User: The target is a peptidase C39 domain-containing protein from Chloroflexota.

Target sequence: MPKPSIIPLEHHQQEHSASCLAACAVMVWSHLGVSVPEAEMRRILKTRPYAGAHPINLLRLSELGYTGWPFEGTEQGLRQRVVEGQPVIVCLWTAVLRHWADRSGADYQHTVVVVGWDDSSVLVHDPVLQYGPIELSWSEFRDTWRYTRQMMAVIEPSE

Starting minibinder: GEEELEARLQAEILALQRQLLETHDELQDAQASPEETREKYQKVYSIYQQMLDLMAQIIAVNERKGDYKEAQRVLNARNWFARLSEDVKREYL

The predicted pose of the binder on its target:
Amino acid sequence: MPKPSIIPLEHHQQEHSASCLAACAVMVWSHLGVSVPEAEMRRILKTRPYAGAHPINLLRLSELGYTGWPFEGTEQGLRQRVVEGQPVIVCLWTAVLRHWADRSGADYQHTVVVVGWDDSSVLVHDPVLQYGPIELSWSEFRDTWRYTRQMMAVIEPSE
Amino acid sequence: GEEELEARLQAEILALQRQLLETHDELQDAQASPEETREKYQKVYSIYQQMLDLMAQIIAVNERKGDYKEAQRVLNARNWFARLSEDVKREYL
């Protein structure tokens, strides 16, 4: 499988500690040409302060003409979606991520957007950060993604 | 034909999605008693089971049509919903 070009995604830092899913959806919608403030996306996804939004809330996008079904992915499927130019929302456990080591050791489910990969690394926009994308080694990525049973989602126009 | 059946199955899934999301909204309401909370999780589980059945039917429709890519996409989503269904049963029921 050929190495993909990096998907040009405008980075968006999450506005609240629990708004990672909304931030990821903002970034992906912006890639599709839809610009909304994160506050609006938090309302659409029913994001709660501190508790956040479970990935099932991506199903709410169906009322707006987009599909976003979470599904159990494979590494091959993830690579292929990125080759096809589709940014991919994934859910990771934060415990083994190096860039999370300084954040009080929080260990919970967190979402990021995959925009590229090569033989050694995966490029992600992590909305916890002020900027992106950043590189994760495949080892880090696999370790954290496996804990969520490789949850991934792709947001597409319906039809 | 198969297209009409698939459209009907998709409409039924959308109706279940709305019910599922409404029930999740109710569960986020901190005012529910423990008994009411368990009843809502039983409802969530029942909705998941119905969605899994409809997804199996959509998979079969797409296999009969030779659309194996779509059948696989629905299967991947079904696997994820099946895991959520089992998590609800284990944790709350």

All structures and binding effects here are computed, not measured.

In binder helix 1, D25 forms a salt bridge with target R60. Describe briefly the predicted binding consequence of D25→Y.

Model: A steep decline. The binder can no longer be placed reliably on the target, plausibly because tyrosine adds bulk and removes the charge that pairs with R60. The starting design remains the current lead.

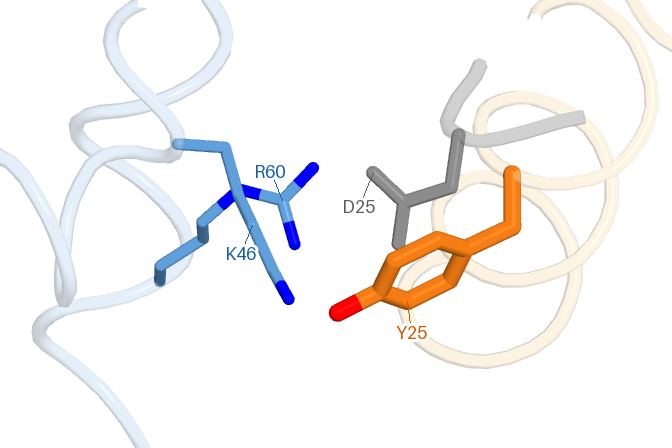
D25→Y overlaid on the earlier pose near target K46 and R60, with the old side chain gray, the new one orange and target residues blue. The close-ups each come from a single predicted structure, whose polar contacts are dashed; the description keeps to bonds found in a majority of the models.

User: D25→E keeps an acid opposite target R60. Characterise its predicted outcome.

Model: Severely impaired binding, again without a dependable pose, so D25 stays. Charge alone seems insufficient; the site may need aspartate's shorter reach.

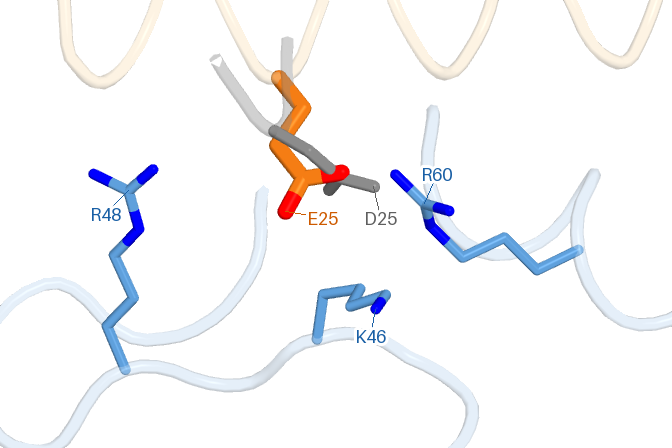
D25→E near target K46, R48 and R60.

User: Binder I13 grazes target W69, and N76 in helix 3 rests on target F71. Is I13→L with N76→R predicted to be harmful or helpful?

Model: Helpful, apparently, and this becomes the current lead. L13 settles against W69, while R76 keeps the F71 contact. Leucine's shape may suit the indole ring better, though either mutation could be responsible.

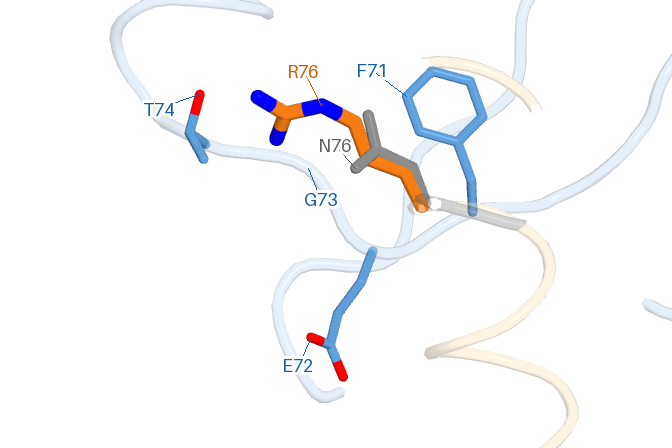
N76→R beside target F71, E72, G73 and T74.

User: Binder R76 lies against target F71. Is the R76→K variant expected to bind worse than the current lead?

Model: No, they're comparable, and R76 stays. Lysine still meets F71, suggesting that either long, basic side chain serves. Binder V74 picks up target W69, while binder R83 and L84 lose their packing against target R149 and H54, respectively.

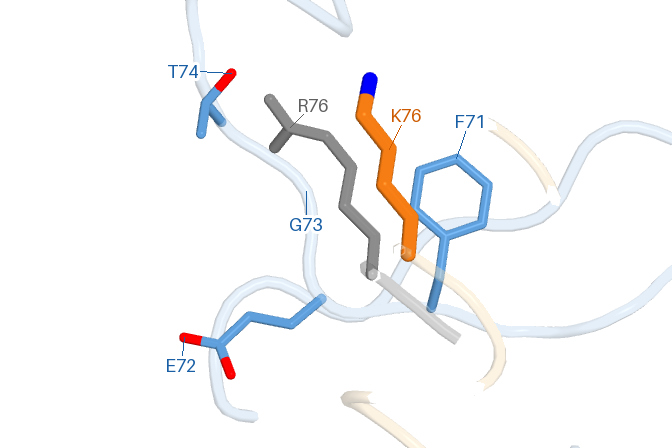
R76→K beside target F71, E72, G73 and T74.

User: In helix 2, binder M55 contacts target W69. Is M55→W bad news for predicted binding?

Model: Yes, it's bad news, and the mutation is dropped. Tryptophan still touches W69, which gains binder Q17 as a neighbour but loses binder A77. The larger ring may disturb the surrounding fit.

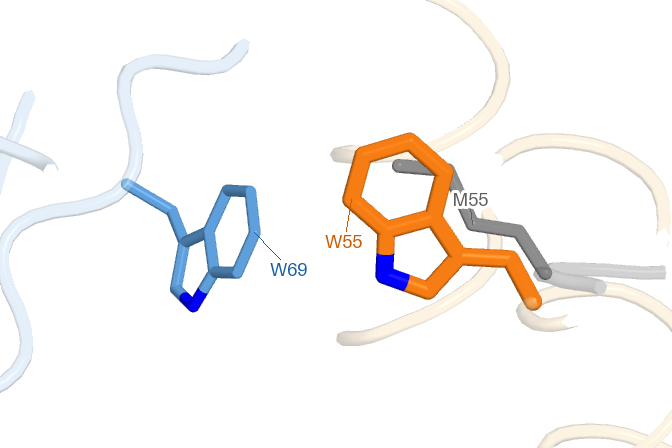
M55→W next to target W69.

User: Binder L14 brushes target S62, and F81 in helix 3 covers target I56 and L59. Say whether L14→D with F81→Y raises predicted binding.

Model: It doesn't; it lowers it, so neither is kept. D14 has no stable partner, and Y81 holds I56 but loses L59. A hydroxyl may suit that greasy patch poorly, although the new acid could also contribute.

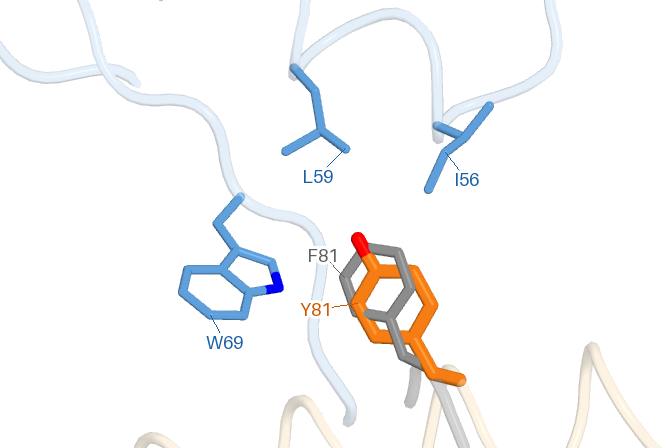
F81→Y near target I56, L59 and W69.

User: Binder R18 and D87 form salt bridges with target E63 and R149, respectively. Binder W80 nestles among target H54, P55, I56, P70, F71 and M151, with binder F81 on target I56 and L59. Describe briefly the predicted consequence of combining R18→Y, W80→F, F81→M and D87→Y.

Model: A large decline, with no trustworthy pose, and the current lead stands. Removing two salt bridges while shrinking a central aromatic probably costs too much, but the individual effects can't be separated.

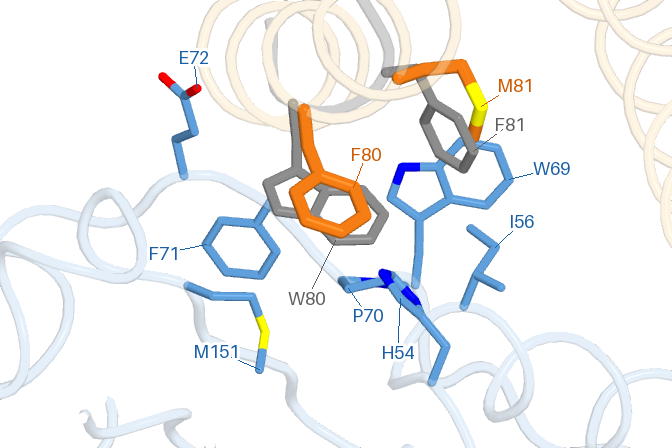
W80→F and F81→M among target H54, I56, W69, P70, F71 and M151.

User: Returning to binder M55, which sits against target W69, characterise the modelled outcome of M55→Q.

Model: Impaired binding, so M55 stays. Glutamine hardly reaches W69. Since tryptophan also falls short, this position seems to favor a flexible, nonpolar side chain of moderate size.

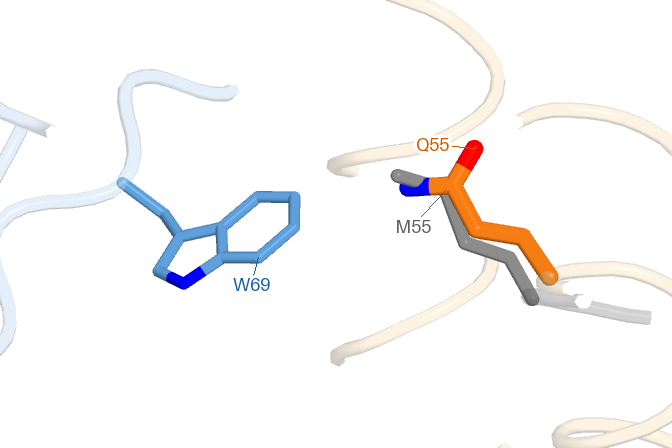
M55→Q next to target W69.

User: In helix 3, binder L84 leans on target H54. Is L84→V predicted to be harmful or helpful?

Model: Very helpful, apparently, making this the current lead. V84 keeps the H54 contact, and target E72 trades a salt bridge with binder R83 for packing with binder N79. A smaller side chain may let the helix seat better, but the contacts don't explain so large a gain.

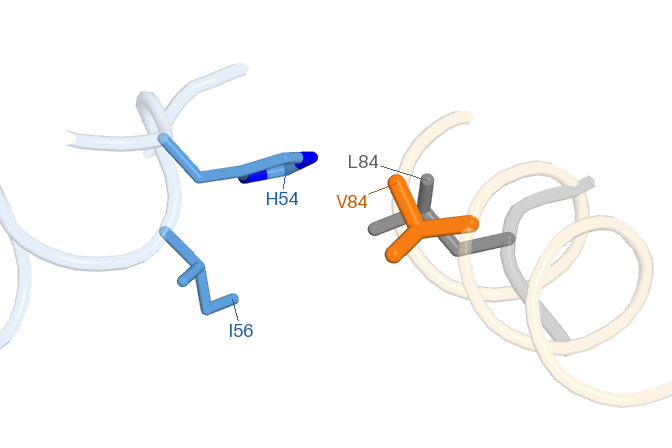
L84→V near target H54 and I56.

User: Binder A77, also in helix 3, touches target W69. Is the A77→V variant expected to bind worse than the current lead?

Model: No, it's better, and it is carried forward. Valine reaches both W69 and target F71, probably filling space that alanine leaves open. Binder Q17 and M51 also gain contact with W69, though the salt bridge from binder R18 to target E63 is lost.

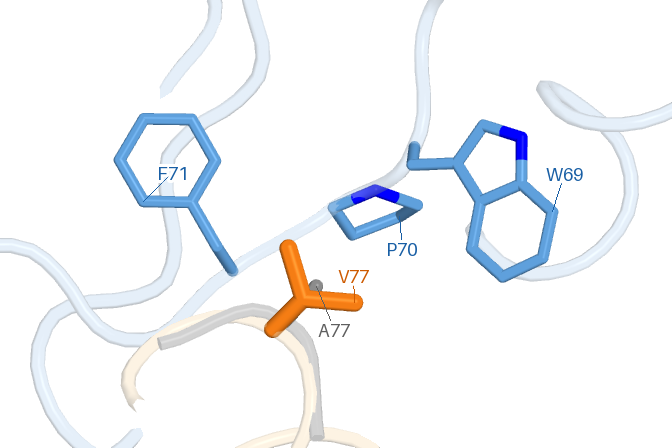
A77→V beside target W69, P70 and F71.

User: In helix 1, binder H24 skims target I56 and R60. Is H24→K bad news for predicted binding?

Model: No, neither good nor bad, so the current lead is unchanged. Lysine lies against I56, but its charge near R60 may offset that packing.

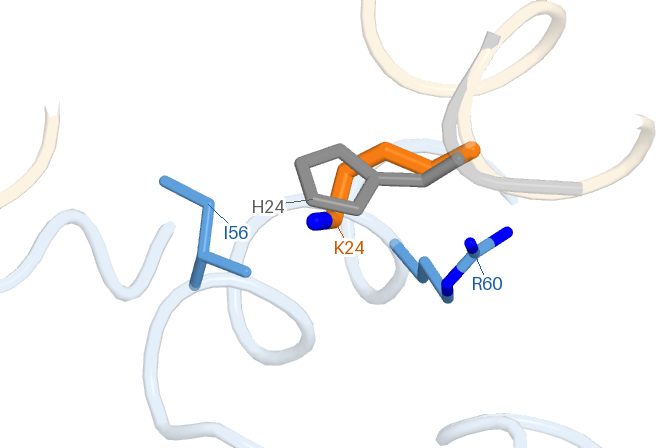
H24→K near target I56 and R60.

User: Binder E3, early in helix 1, has no lasting target contact. Say whether E3→D raises predicted binding.

Model: It doesn't; predicted binding is flat, and E3 stays. Aspartate finds no partner either, which likely explains the indifference.

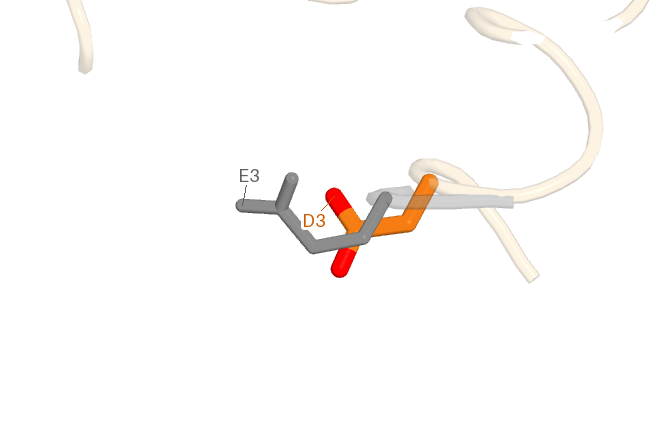
E3→D, with no target residue close enough to draw.

User: Binder E12, on the same helix, also lacks a steady target partner. Describe the predicted binding consequence of E12→Q.

Model: None. Glutamine likewise stays off the target, so this charge seems unimportant to the interface. The current lead keeps E12.

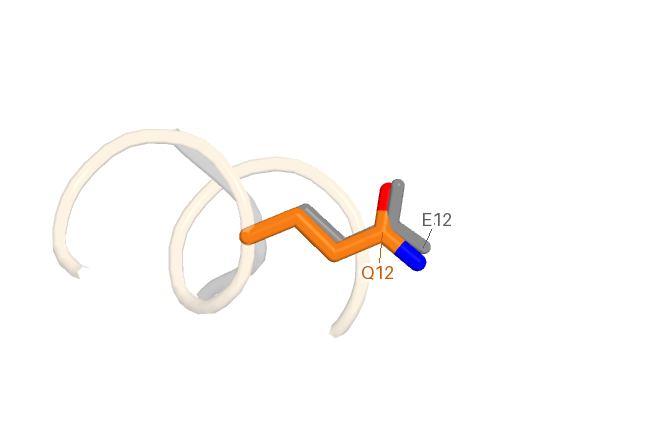
E12→Q, with no target residue near enough to show.

User: Binder Q17 contacts target L59 and W69 and hydrogen-bonds to target S62 and the L59 backbone. Binder H24 grazes target I56 and R60. Binder Y48, in helix 2, just reaches I56, while binder Y92, in helix 3, has no regular contact. Characterise the predicted outcome of Q17→A, H24→K, Y48→L and Y92→H together.

Model: Improved binding, and all four enter the current lead. A17 rests on W69 and K24 on I56, while L48 and H92 make no stable target contact. Binder R18 regains target E63, but binder V77 loses W69 and binder V84 loses target H54.

The glutamine's hydrogen bonds appear dispensable here, and smaller side chains may ease the fit. No single mutation earns the credit, and H24→K alone is neutral.

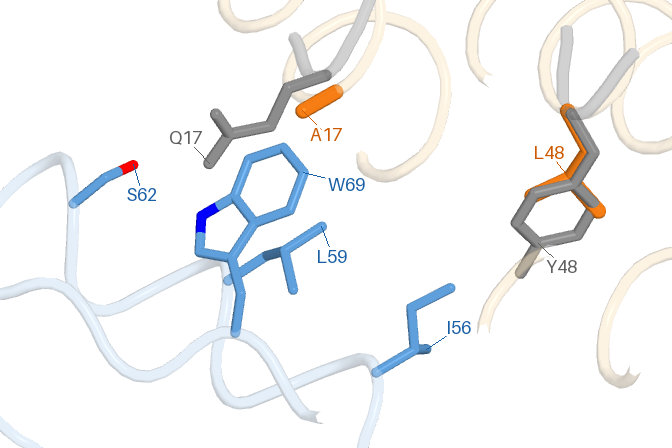
Q17→A and Y48→L near target I56, L59, S62 and W69.

User: Binder L14 lightly touches target W69, and L21 in helix 1 fits against target L59 and R60. Is L14→F with L21→W predicted to be harmful or helpful?

Model: Very harmful, apparently, and both are discarded. No convincing pose emerges. Tryptophan may crowd R60 and its salt bridge, though phenylalanine could share the blame.

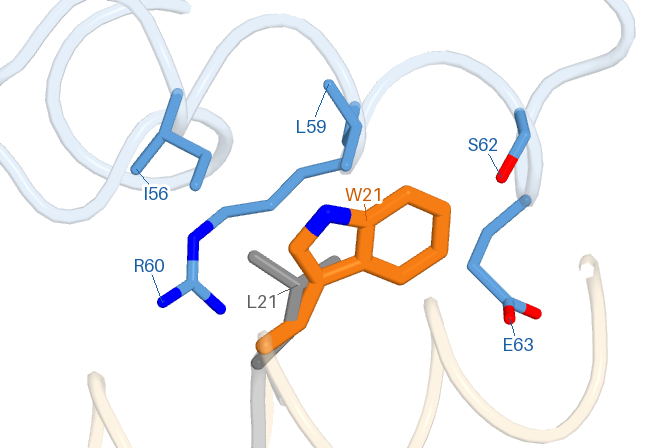
L21→W overlaid on the earlier pose near target I56, L59, R60, S62 and E63.

User: Binder L13 and A17 contact target W69, and binder K24 meets target I56. Binder R76 lies on target F71 and shares a backbone hydrogen bond with target E72. Is a variant with L13→G, A17→I, K24→F and R76→M expected to bind worse than the current lead?

Model: Yes, worse, so it is set aside. I17 touches target L59 and W69, F24 holds I56, and M76 keeps arginine's contacts while adding target G73. W69 regains binder V77 but loses binder positions 13, 51 and 55. Thinner packing there and glycine's tendency to loosen helices are plausible causes, though neither is isolated.

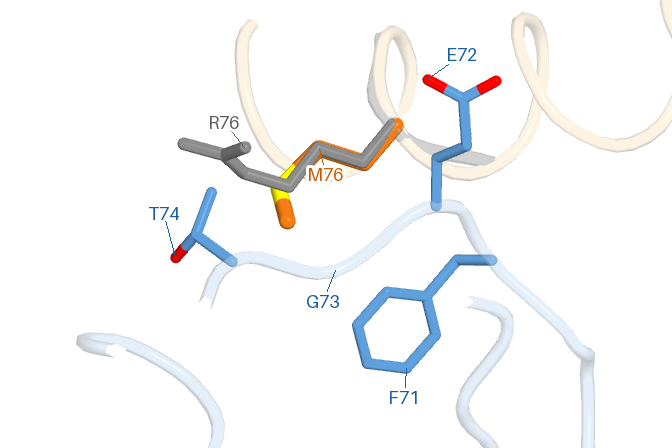
R76→M beside target F71, E72, G73 and T74.

User: Binder V77 contacts target F71, while binder W80 spans target H54, P55, I56, P70, F71 and M151. Is V77→F with W80→L bad news for predicted binding?

Model: Yes, very bad news, and neither is adopted. F77 reaches target W69, P70 and F71, but L80 retains only P70, F71 and M151. Binder L20 and K24 also lose I56. Leucine is probably too small to span the site, and phenylalanine may shift the helix as well.

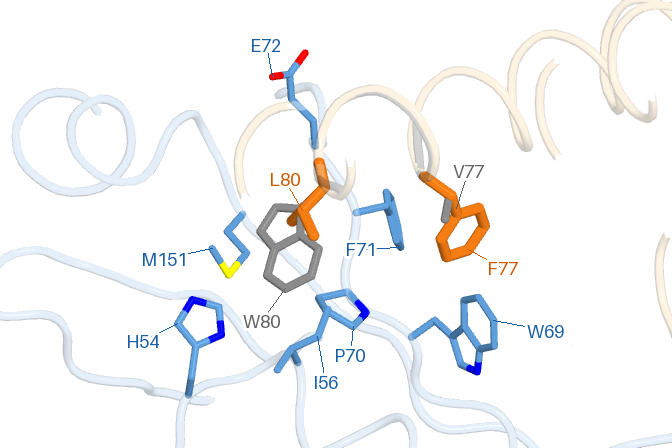
W80→L and V77→F among target H54, I56, W69, P70, F71 and M151.

User: Which design comes out best overall?

Model: The one carrying I13→L, Q17→A, H24→K, Y48→L, N76→R, A77→V, L84→V and Y92→H. It is predicted to bind far better than the start, with a confidently modelled interface.

Final sequence: GEEELEARLQAELLALARQLLETKDELQDAQASPEETREKYQKVYSILQQMLDLMAQIIAVNERKGDYKEAQRVLRVRNWFARVSEDVKREHL

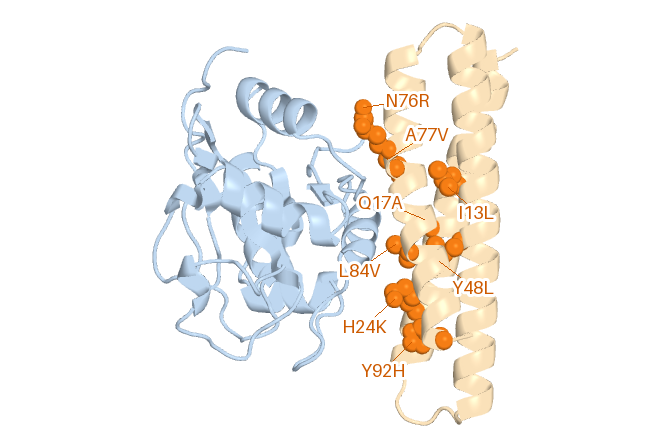
The final complex, with the target pale blue, the binder pale orange and the changed side chains as orange spheres.

User: What does this target want from a binder?

Model: The predictions favor closely fitted nonpolar packing over target I56, L59, W69 and F71. Binder W80 supplies a broad central ring, with binder F81, L20 and L21 covering the I56 and L59 patch. Binder L13, A17, M51 and M55 surround W69 with small or moderate nonpolar side chains. Compact valines at binder 77 and 84 give the only gains traceable to single mutations, and binder 76 accepts arginine or lysine.

Among the charges, the predictions favor aspartate specifically at binder 25, facing target R60. Binder R18 pairs with target E63, though that bridge seems less essential.

They argue against replacing binder D25 or putting a bulky or polar residue at binder 55. Less certainly, because the mutations come in groups, they also disfavor shrinking W80, enlarging L21, adding a hydroxyl to F81 or placing glycine at position 13 of the binder.